The target is a bacterial heme-binding protein: MKMQLKSFLSTAAAVFIGLTLVSGAQADGHIKNKRVLTLDLAKKIADGCEAHYAKQTDWRPLNIAVVDDGGNLKVFRRMDNSFLMSIDIALLKANTAAGLPFPTRMVGELAFGKDGQPGLVPGIADIPGVAAFPGGLPIMTSDGQHIGAIGVSGATGDQDEECAQAGIDAVKDML

The starting design is a 63-residue minibinder: MQVRLVDAWENEDGNIVYRFQIEDDHGRPLAYLDLEGRDLAHVDEFADRFKALLEEYGYKVVS

Backbone model:
């Protein structure tokens, strides 16, 4: 009984391993699979920023936008009494960080410079749809695939970016 | 993400342009960014500053 069960389990495991190896082989190369940001993950990212916000004092209310790698909105969260303009600014930061794809702080440094030096690409701030200031971050998988971005607006640029980073950090093990 | 210099030319104004391709970690193109200087020394200085900024953010410059 033990030898037959061991032989049967070994045969079943070998067949199962063979099937999983065939299933793991991707099909043709002219249609590619890619990893995509799901609604479930986008909600968890927004929740991570909100959980971080709840620990802060003296932060103004936020808007939180999470977009996929095409700039398509997945989640938008408007806190009560957030500034009206920060709605569009959060969307602008998310779309900028999805499209370049750089942190919008880096876009600001490209546009306006840093450390007493002028901007390398000042015209980037004049492009409609570009946010050139902190609060937008690209979302990268652990293997380096760009799957989307988060944009936050309503507090200071440093605070907005801090919340965006907290959202990404909350899902780091799922990326 | 990684960044690669993919083109350089003189434009109609006589300025030198460097085109950088922004890529995922597998070399897939995501975007382009152009740096423009009035001569080669100027655009080389801009490229050095851009590479330093990329390194500050942890981006790899590849050839």
């Amino acid at each position: 009984m033990k030898m037959q069960l061991k032989s049967f389990l070994s045969t079943a495991a070998a067949v199962f391993i063979g099937l999983t190896l065939v299933s793991g082989a991707q099909a043709d190369g002219h249609i590619k699979n890619k990893r995509v940001l799901t609604l479930d993950l986008a909600k968890k990212i927004a929740d991570g920023c909100e959980a971080h916000y709840a620990k802060q004092t003296d932060w103004r209310p936020l808007n939180i936008a999470v977009v996929d790698d095409g700039g398509n909105l997945k989640v938008f969260r408007r806190m009560d009494n957030s500034f009206l303009m920060s709605i569009d600014i959060a969307l602008l930061k998310a779309n900028t960080a999805a499209g370049l794809p750089f942190p919008t702080r880096m876009v600001g440094e490209l546009a306006f410079g840093k450390d007493g030096q002028p901007g390398l690409v000042p015209g980037i701030a004049d492009i409609p749809g570009v946010a050139a200031f902190p609060g937008g971050l690209p979302i990268m998988t652990s293997d380096g695939q760009h799957i989307g971005a988060i944009g936050v607006s309503g507090a200071t640029g440093d605070q907005d970016e801090e919340c965006a980073q907290a959202g990404i950090d909350a899902v780091k093990d799922m990326l | 993400m990684q960044v690669r210099l993919v083109d350089a030319w003189e434009n109609e104004d006589g300025n030198i342009v460097y085109r950088f391709q922004i890529e995922d970690d597998h070399g897939r193109p995501l975007a382009y960014l152009d740096l423009e200087g009035r001569d080669l020394a100027h655009v080389d200085e801009f490229a050095d500053r851009f590479k330093a900024l990329l390194e500050e953010y942890g981006y790899k410059v590849v050839s």

The site combines a hydrophobic patch, including target Pro101, Phe102, Met106, Leu110 and Leu120, with polar neighbours such as Glu109, Lys114 and Gln117. The binder meets it with a helix, strands and loops. All structures and binding outcomes here are computed, and none is measured. Every replacement is made in the binder, on the best design so far.

Step 1. Binder Leu53, in the helix, rests against target Met106, Glu109 and Leu110. True or false: the p.Leu53His variant and the starting design bind about equally?

Prediction: False; the variant binds far worse. No reliable binding arrangement emerges. The polar histidine ring probably suits the greasy methionine and leucine surface poorly.

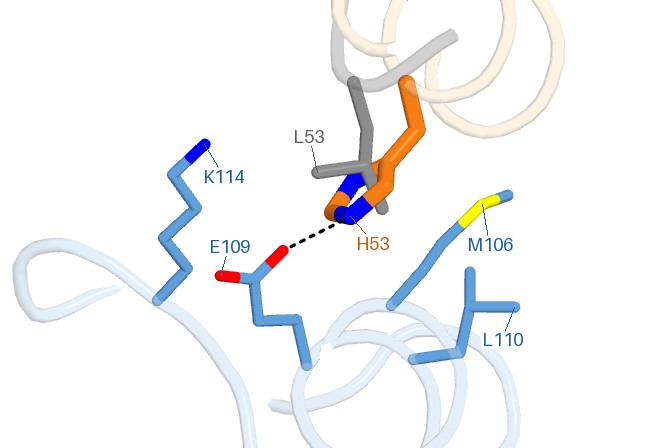
Replacement p.Leu53His, with the old side chain gray, the new one orange, and target Met106, Glu109, Leu110 and Lys114 blue. Here and below, any dashes link polar atoms that lie close in one sampled model; a bond that most other predictions lack is treated as absent in the text.

Step 2. Binder Leu30, in the third strand, lies against target Pro101. Assuming p.Leu30Gly were built, would it beat the starting design?

Prediction: Probably not; they would be even. Glycine only grazes target Leu100, while binder Arg28 gains contact with target Asp69. The leucine seems dispensable here, but a tie leaves it in place.

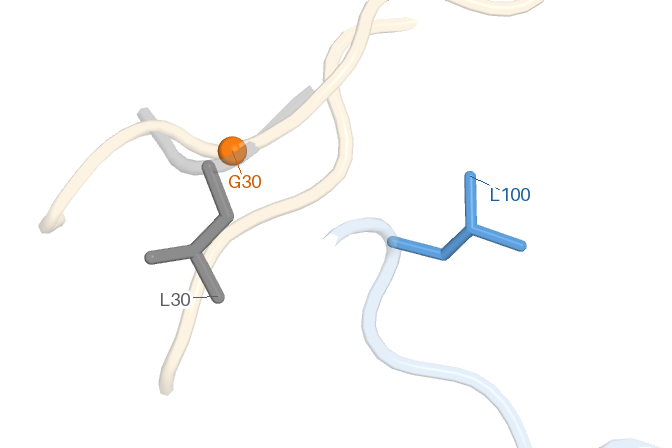
Replacement p.Leu30Gly near target Leu100, with the old binder overlaid on the new pose.

Step 3. Binder Met1, in a loop, touches target Pro101 and Met140. Where does p.Met1Ala land relative to the starting design?

Prediction: Below it. The binder's placement becomes uncertain, perhaps because alanine is too short to reach these hydrophobic partners.

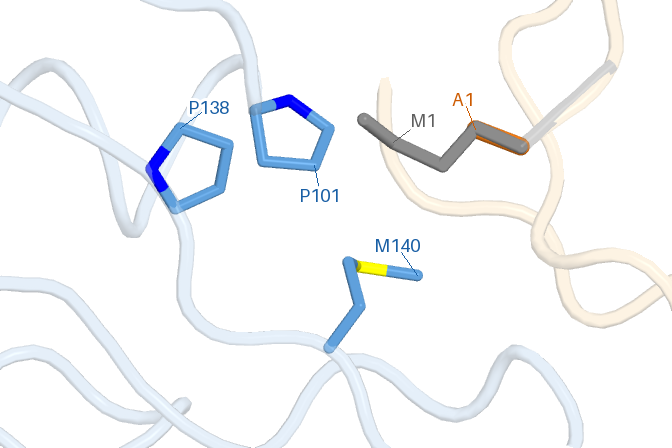
Replacement p.Met1Ala, overlaid on the earlier pose, with target Pro101, Pro138 and Met140.

Step 4. Binder Leu35, in the third strand, brushes target Leu120 and Val121. If you tried p.Leu35Met, what would you anticipate for binding?

Prediction: A decline. The variant finds no dependable fit. Both side chains are hydrophobic, and the faint original contacts do not explain the loss.

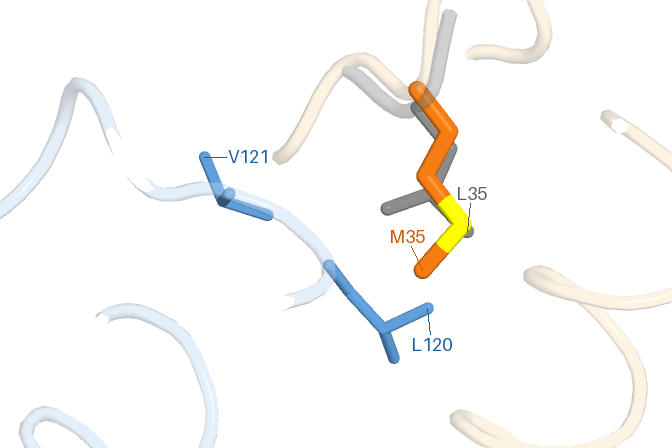
Replacement p.Leu35Met, overlaid on the earlier pose, with target Leu120 and Val121.

Step 5. Binder Tyr59, in a loop, nestles against target Phe102, Pro103 and Met106. True or false: p.Tyr59Phe leaves binding about the same?

Prediction: False; the variant binds worse. How it sits on the target is unclear. Phenylalanine keeps the ring and loses only the hydroxyl, which suggests that this polar group matters.

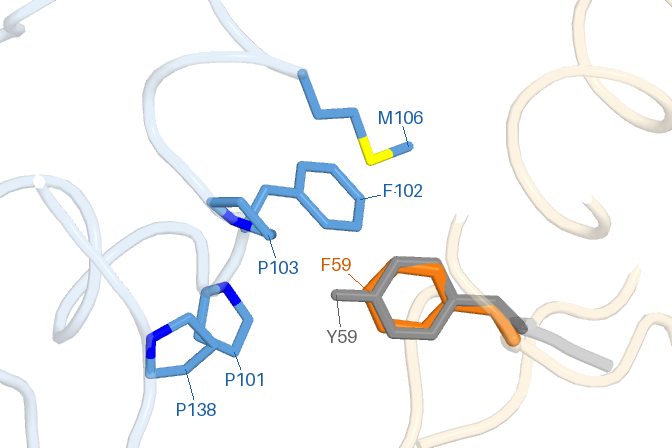
Replacement p.Tyr59Phe with target Pro101, Phe102, Pro103 and Met106.

Step 6. Binder Phe50, in the helix, presses against target Leu110. Assuming p.Phe50Asp were built, would it beat the starting design?

Prediction: Probably not; it would fall far short. No convincing complex forms. Aspartate likely costs twice, removing a broad nonpolar surface and putting a charge where water is scarce.

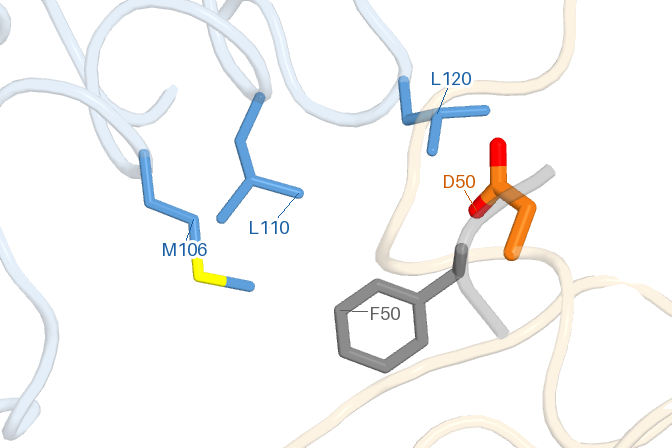
Replacement p.Phe50Asp, overlaid on the earlier pose, with target Met106, Leu110 and Leu120.

Step 7. Binder Phe46, in the helix, contacts target Leu120. Where does p.Phe46Met land relative to the starting design?

Prediction: Far above it, and the replacement is carried forward. Methionine meets the same target leucine, so the contacts alone do not explain the gain. Its flexible chain may fit more comfortably than a rigid ring.

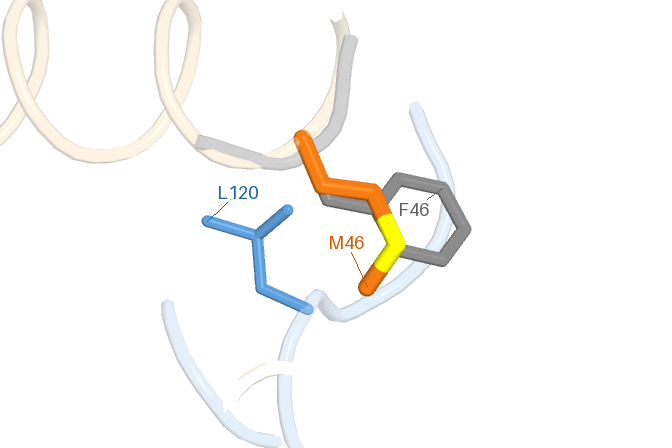
Replacement p.Phe46Met beside target Leu120.

Step 8. Binder Ala31, in the third strand, skims target Gly99 and Leu100, while binder Tyr59 meets target Phe102, Pro103 and Met106. If you tried p.Ala31Thr with p.Tyr59Trp, what would you anticipate?

Prediction: A decline in binding. Threonine grazes target Leu100 and Pro101, and tryptophan keeps Phe102 and Met106 but loses Pro103. The binder shifts: its Met1 takes over target His146 from its Leu30, and its Leu54 and Tyr57 lose packing against target Phe102 and Glu109, respectively. The larger ring may be responsible, though neither replacement is tested alone.

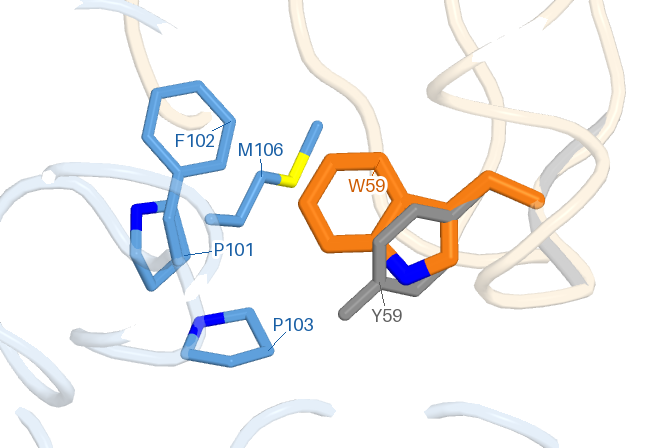
Replacement p.Tyr59Trp with target Pro101, Phe102, Pro103 and Met106, the old binder overlaid on the new pose.

Step 9. Binder Arg28, in a loop, has no lasting target contact, and binder Leu30 now touches target Pro101 and His146. True or false: p.Arg28Lys with p.Leu30Phe binds about as well as the best design so far?

Prediction: False; it binds far worse. Phenylalanine keeps only target Pro101, and lysine approaches target Lys32. In the shifted binder, Met1 reaches target Phe102, but Asp25 and His26 lose hydrogen bonds to the target backbone at Gly144 and Asp143. Charge repulsion and ring bulk may both contribute.

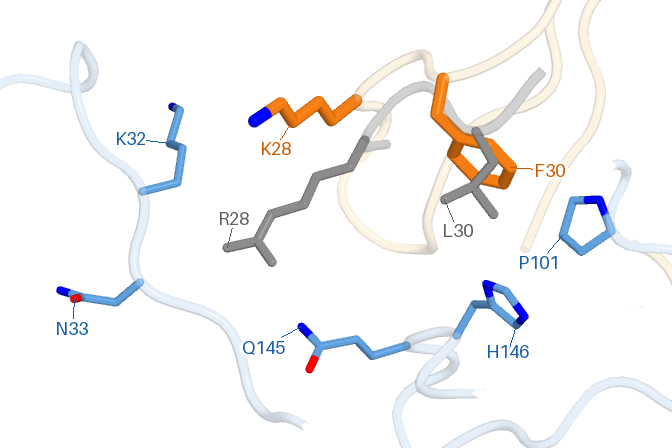
Replacements p.Leu30Phe and p.Arg28Lys with target Lys32, Pro101 and His146.

Step 10. Binder Leu30 still touches target Pro101 and His146. Assuming p.Leu30Tyr were built, would it beat the best design so far?

Prediction: Probably not; it would fall short. Tyrosine lies against target Leu100 and Pro101, and the binder moves. Its Tyr59 gains a hydrogen bond to the target Pro101 backbone, but its Asp25 and His26 again lose theirs. Since glycine is tolerated in step 2, excess bulk is the likely problem.

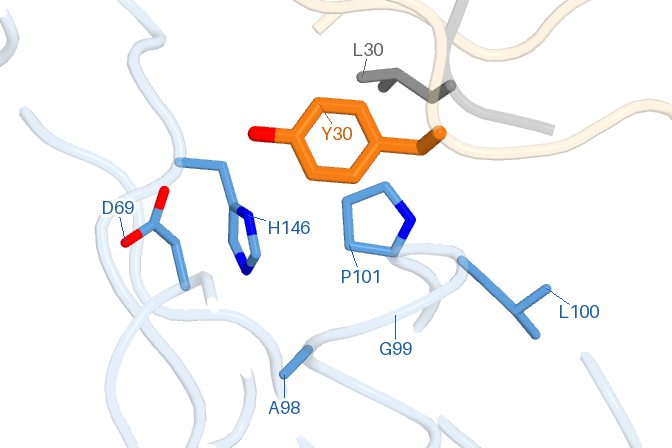
Replacement p.Leu30Tyr with target Leu100, Pro101 and His146.

Step 11. In the helix, binder Arg49 touches target Gln117 and Leu120 and hydrogen-bonds to the Pro118 backbone. Binder Tyr57 touches target Pro103, Met106 and Glu109, hydrogen-bonding to the last. Where does p.Arg49Lys with p.Tyr57Phe land relative to the best design so far?

Prediction: Below it. Lysine keeps target Leu120 and hydrogen-bonds to Gln117, while phenylalanine retains the ring's contacts and adds target Arg105. Both original hydrogen bonds disappear, and either loss could account for the decline.

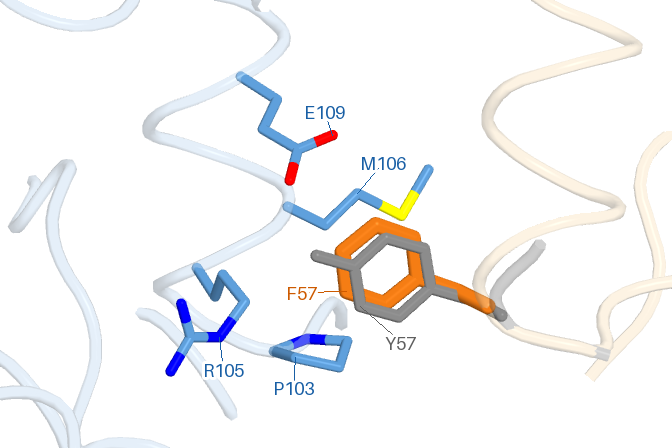
Replacement p.Tyr57Phe with target Pro103, Arg105, Met106 and Glu109.

Step 12. In the third strand, binder Ala31 lightly touches target Gly99 and Leu100, and binder Asp34 just reaches target Val121. If you tried p.Ala31Ser with p.Asp34Ala, what would you anticipate?

Prediction: An improvement in binding, and both are carried forward. Serine rests on target Leu100 and hydrogen-bonds to its backbone, while alanine still only brushes Val121. As the binder shifts, its Tyr59 trades contact with target Met106 for a hydrogen bond to the Pro101 backbone. The new bonds plausibly help, but the credit belongs to the pair.

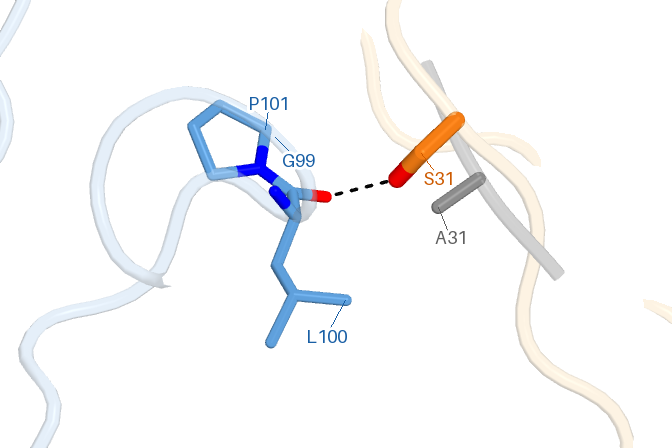
Replacement p.Ala31Ser with target Gly99, Leu100 and Pro101.

Step 13. Binder Lys51, in the helix, has no regular partner on the target. True or false: the p.Lys51Glu variant and the best design so far bind about equally?

Prediction: True, about equally. In a shifted pose, glutamate touches target Lys2 and hydrogen-bonds to the Met3 backbone. Binder Phe20 and Val61 also reach target Met3, and binder Met1 meets target His146. Contacts with a possibly flexible chain end may be worth little, and the lysine stays.

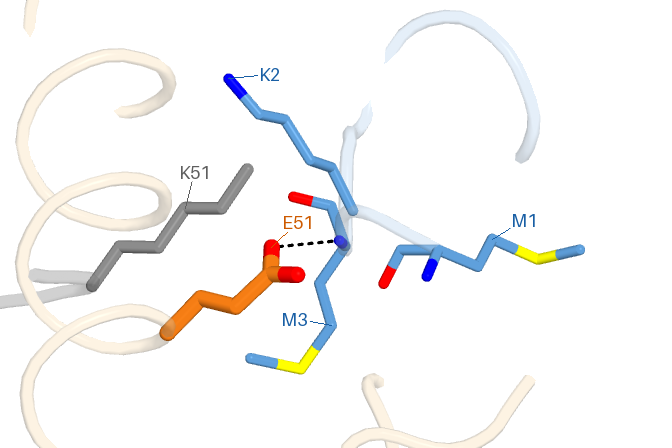
Replacement p.Lys51Glu with target Met1, Lys2 and Met3.

Step 14. Binder Leu54, in the helix, sits against target Phe102 and Met106. Assuming p.Leu54Ala were built, would it beat the best design so far?

Prediction: Most likely, yes, and it is carried forward. Alanine scarcely reaches target Met106, but binder Phe50 now meets target Phe102 and leaves Leu120. Binder His26 loses contact with target Gln145. The smaller side chain may make room for the two aromatic rings to come together.

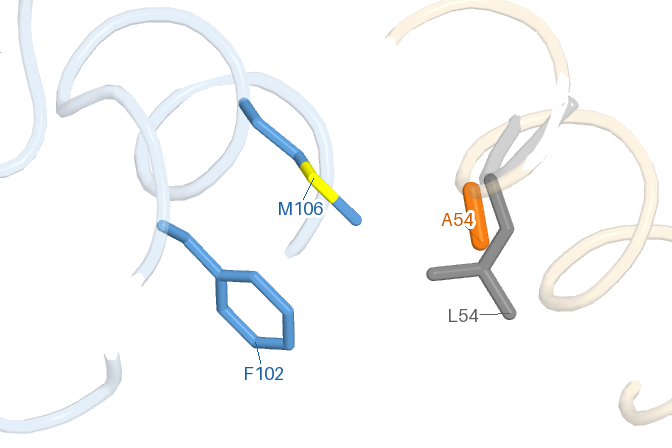
Replacement p.Leu54Ala with target Phe102 and Met106.

Step 15. Binder Leu33, in the third strand, contacts target Leu110 and Val121, and binder Ala54 grazes target Met106. Where does p.Leu33Pro with p.Ala54Thr land relative to the best design so far?

Prediction: Below it. Proline loses both partners and only skims target Phe102, while threonine settles against Met106. Binder His26 and Arg28 gain contacts around target Asp143, Gln145 and His146, apparently too little to compensate. Proline lacks the backbone NH used in strand pairing, making it a likely cause, though threonine may also crowd the helix face.

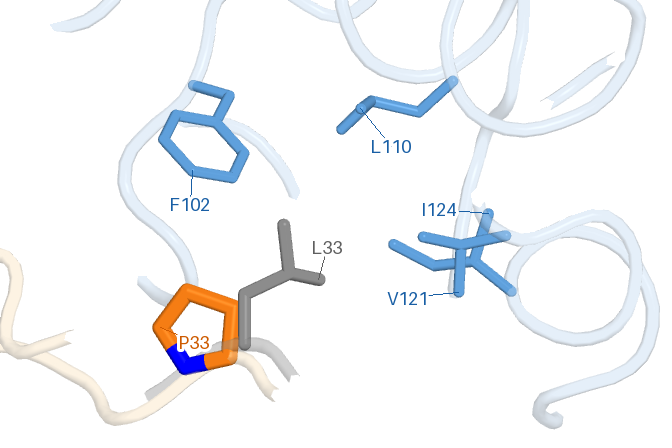
Replacement p.Leu33Pro with target Phe102, Leu110, Val121 and Ile124.

Step 16. Binder His42, in the helix, makes no consistent target contact. If you tried p.His42Glu, what would you anticipate for binding?

Prediction: Essentially no change, so histidine stays. Glutamate finds no partner either, which probably explains why its charge matters so little.

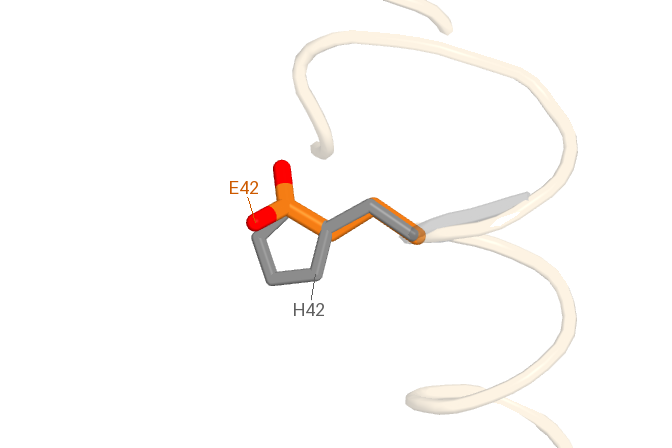
Replacement p.His42Glu, with no target residue close enough to draw.

Step 17. Binder Glu55, like His42, lies in the helix without engaging the target. True or false: p.His42Gln with p.Glu55Arg binds about as well as the best design so far?

Prediction: True, about equally. Neither new side chain holds a target contact, presumably because both face solvent, and neither is kept.

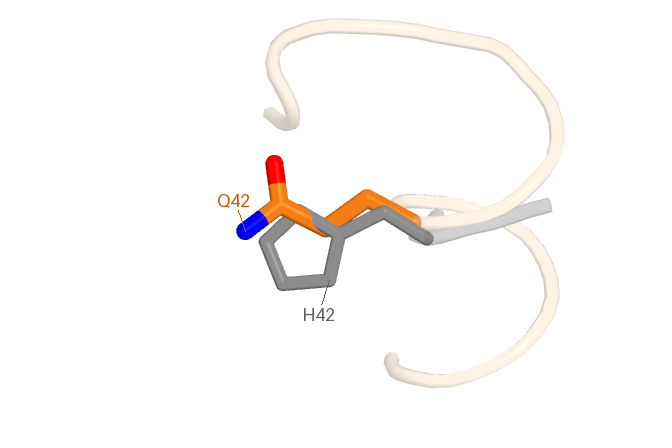
Replacement p.His42Gln, with no target residue near enough to show.

Step 18. Binder Glu55 remains without a target partner. Assuming p.Glu55Arg were built alone, would it beat the best design so far?

Prediction: Probably not; they would be even. Arginine also stays clear of the target, suggesting that this position tolerates either charge.

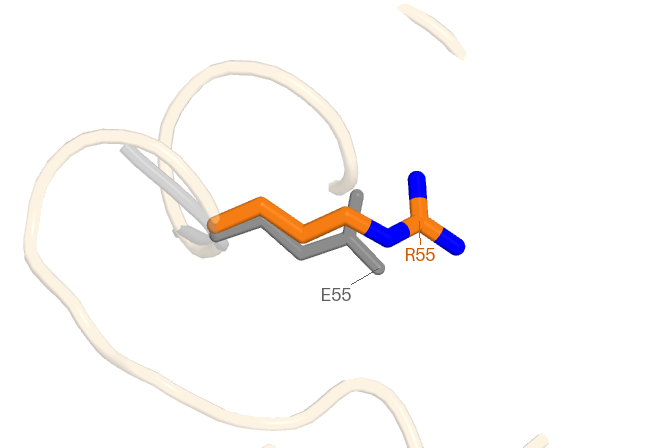
Replacement p.Glu55Arg, with no target residue within drawing range.

The best design overall comes from step 14 and carries p.Ala31Ser, p.Asp34Ala, p.Phe46Met and p.Leu54Ala. It is predicted to bind far better than the starting design, and its interface is modelled with confidence.

Its sequence is: MQVRLVDAWENEDGNIVYRFQIEDDHGRPLSYLALEGRDLAHVDEMADRFKALAEEYGYKVVS

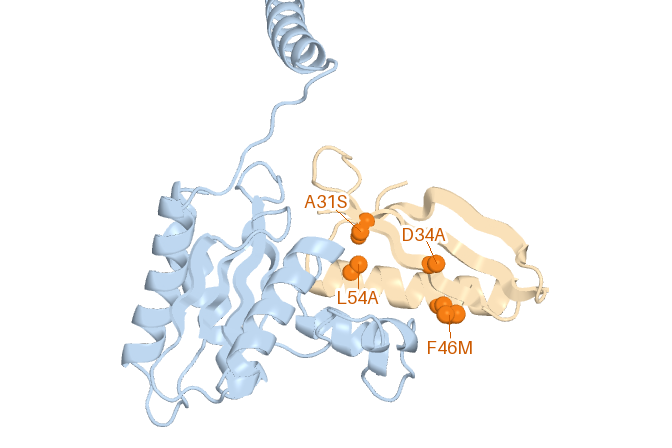
The whole final complex, with the target pale blue, the binder pale orange and the side chains that differ from the start as orange spheres.

The predictions favor a hydrophobic binder face with carefully sized side chains. Binder Phe50 and Leu53, supported by Leu33, cover target Phe102, Met106, Leu110 and Val121, while the long binder Met1 reaches target Pro101 and Met140. Larger is not always better: flexible methionine is preferred to phenylalanine at binder position 46, and alanine to leucine at 54. At 35, leucine is preferred to methionine.

Around that face, they favor hydrogen bonds, especially to the target backbone. Binder Asp25, His26, Ser31, Arg49 and Tyr59 reach it at target Gly144, Asp143, Leu100, Pro118 and Pro101, respectively. Binder Tyr57 hydrogen-bonds to target Glu109, and binder Glu56 forms a salt bridge with target Lys114. Of these binder residues, only Tyr59 is tested alone; Ser31 is supported together with Ala34, and Arg49 together with Tyr57.

In the binder, the predictions argue against polar or charged residues at 50 and 53, aromatic rings at 30, a short side chain at 1, loss of the hydroxyl at 59 and, less certainly, proline at 33. The replacements tried at 42, 51 and 55 leave predicted binding about the same, making those the likeliest places to adjust surface charge.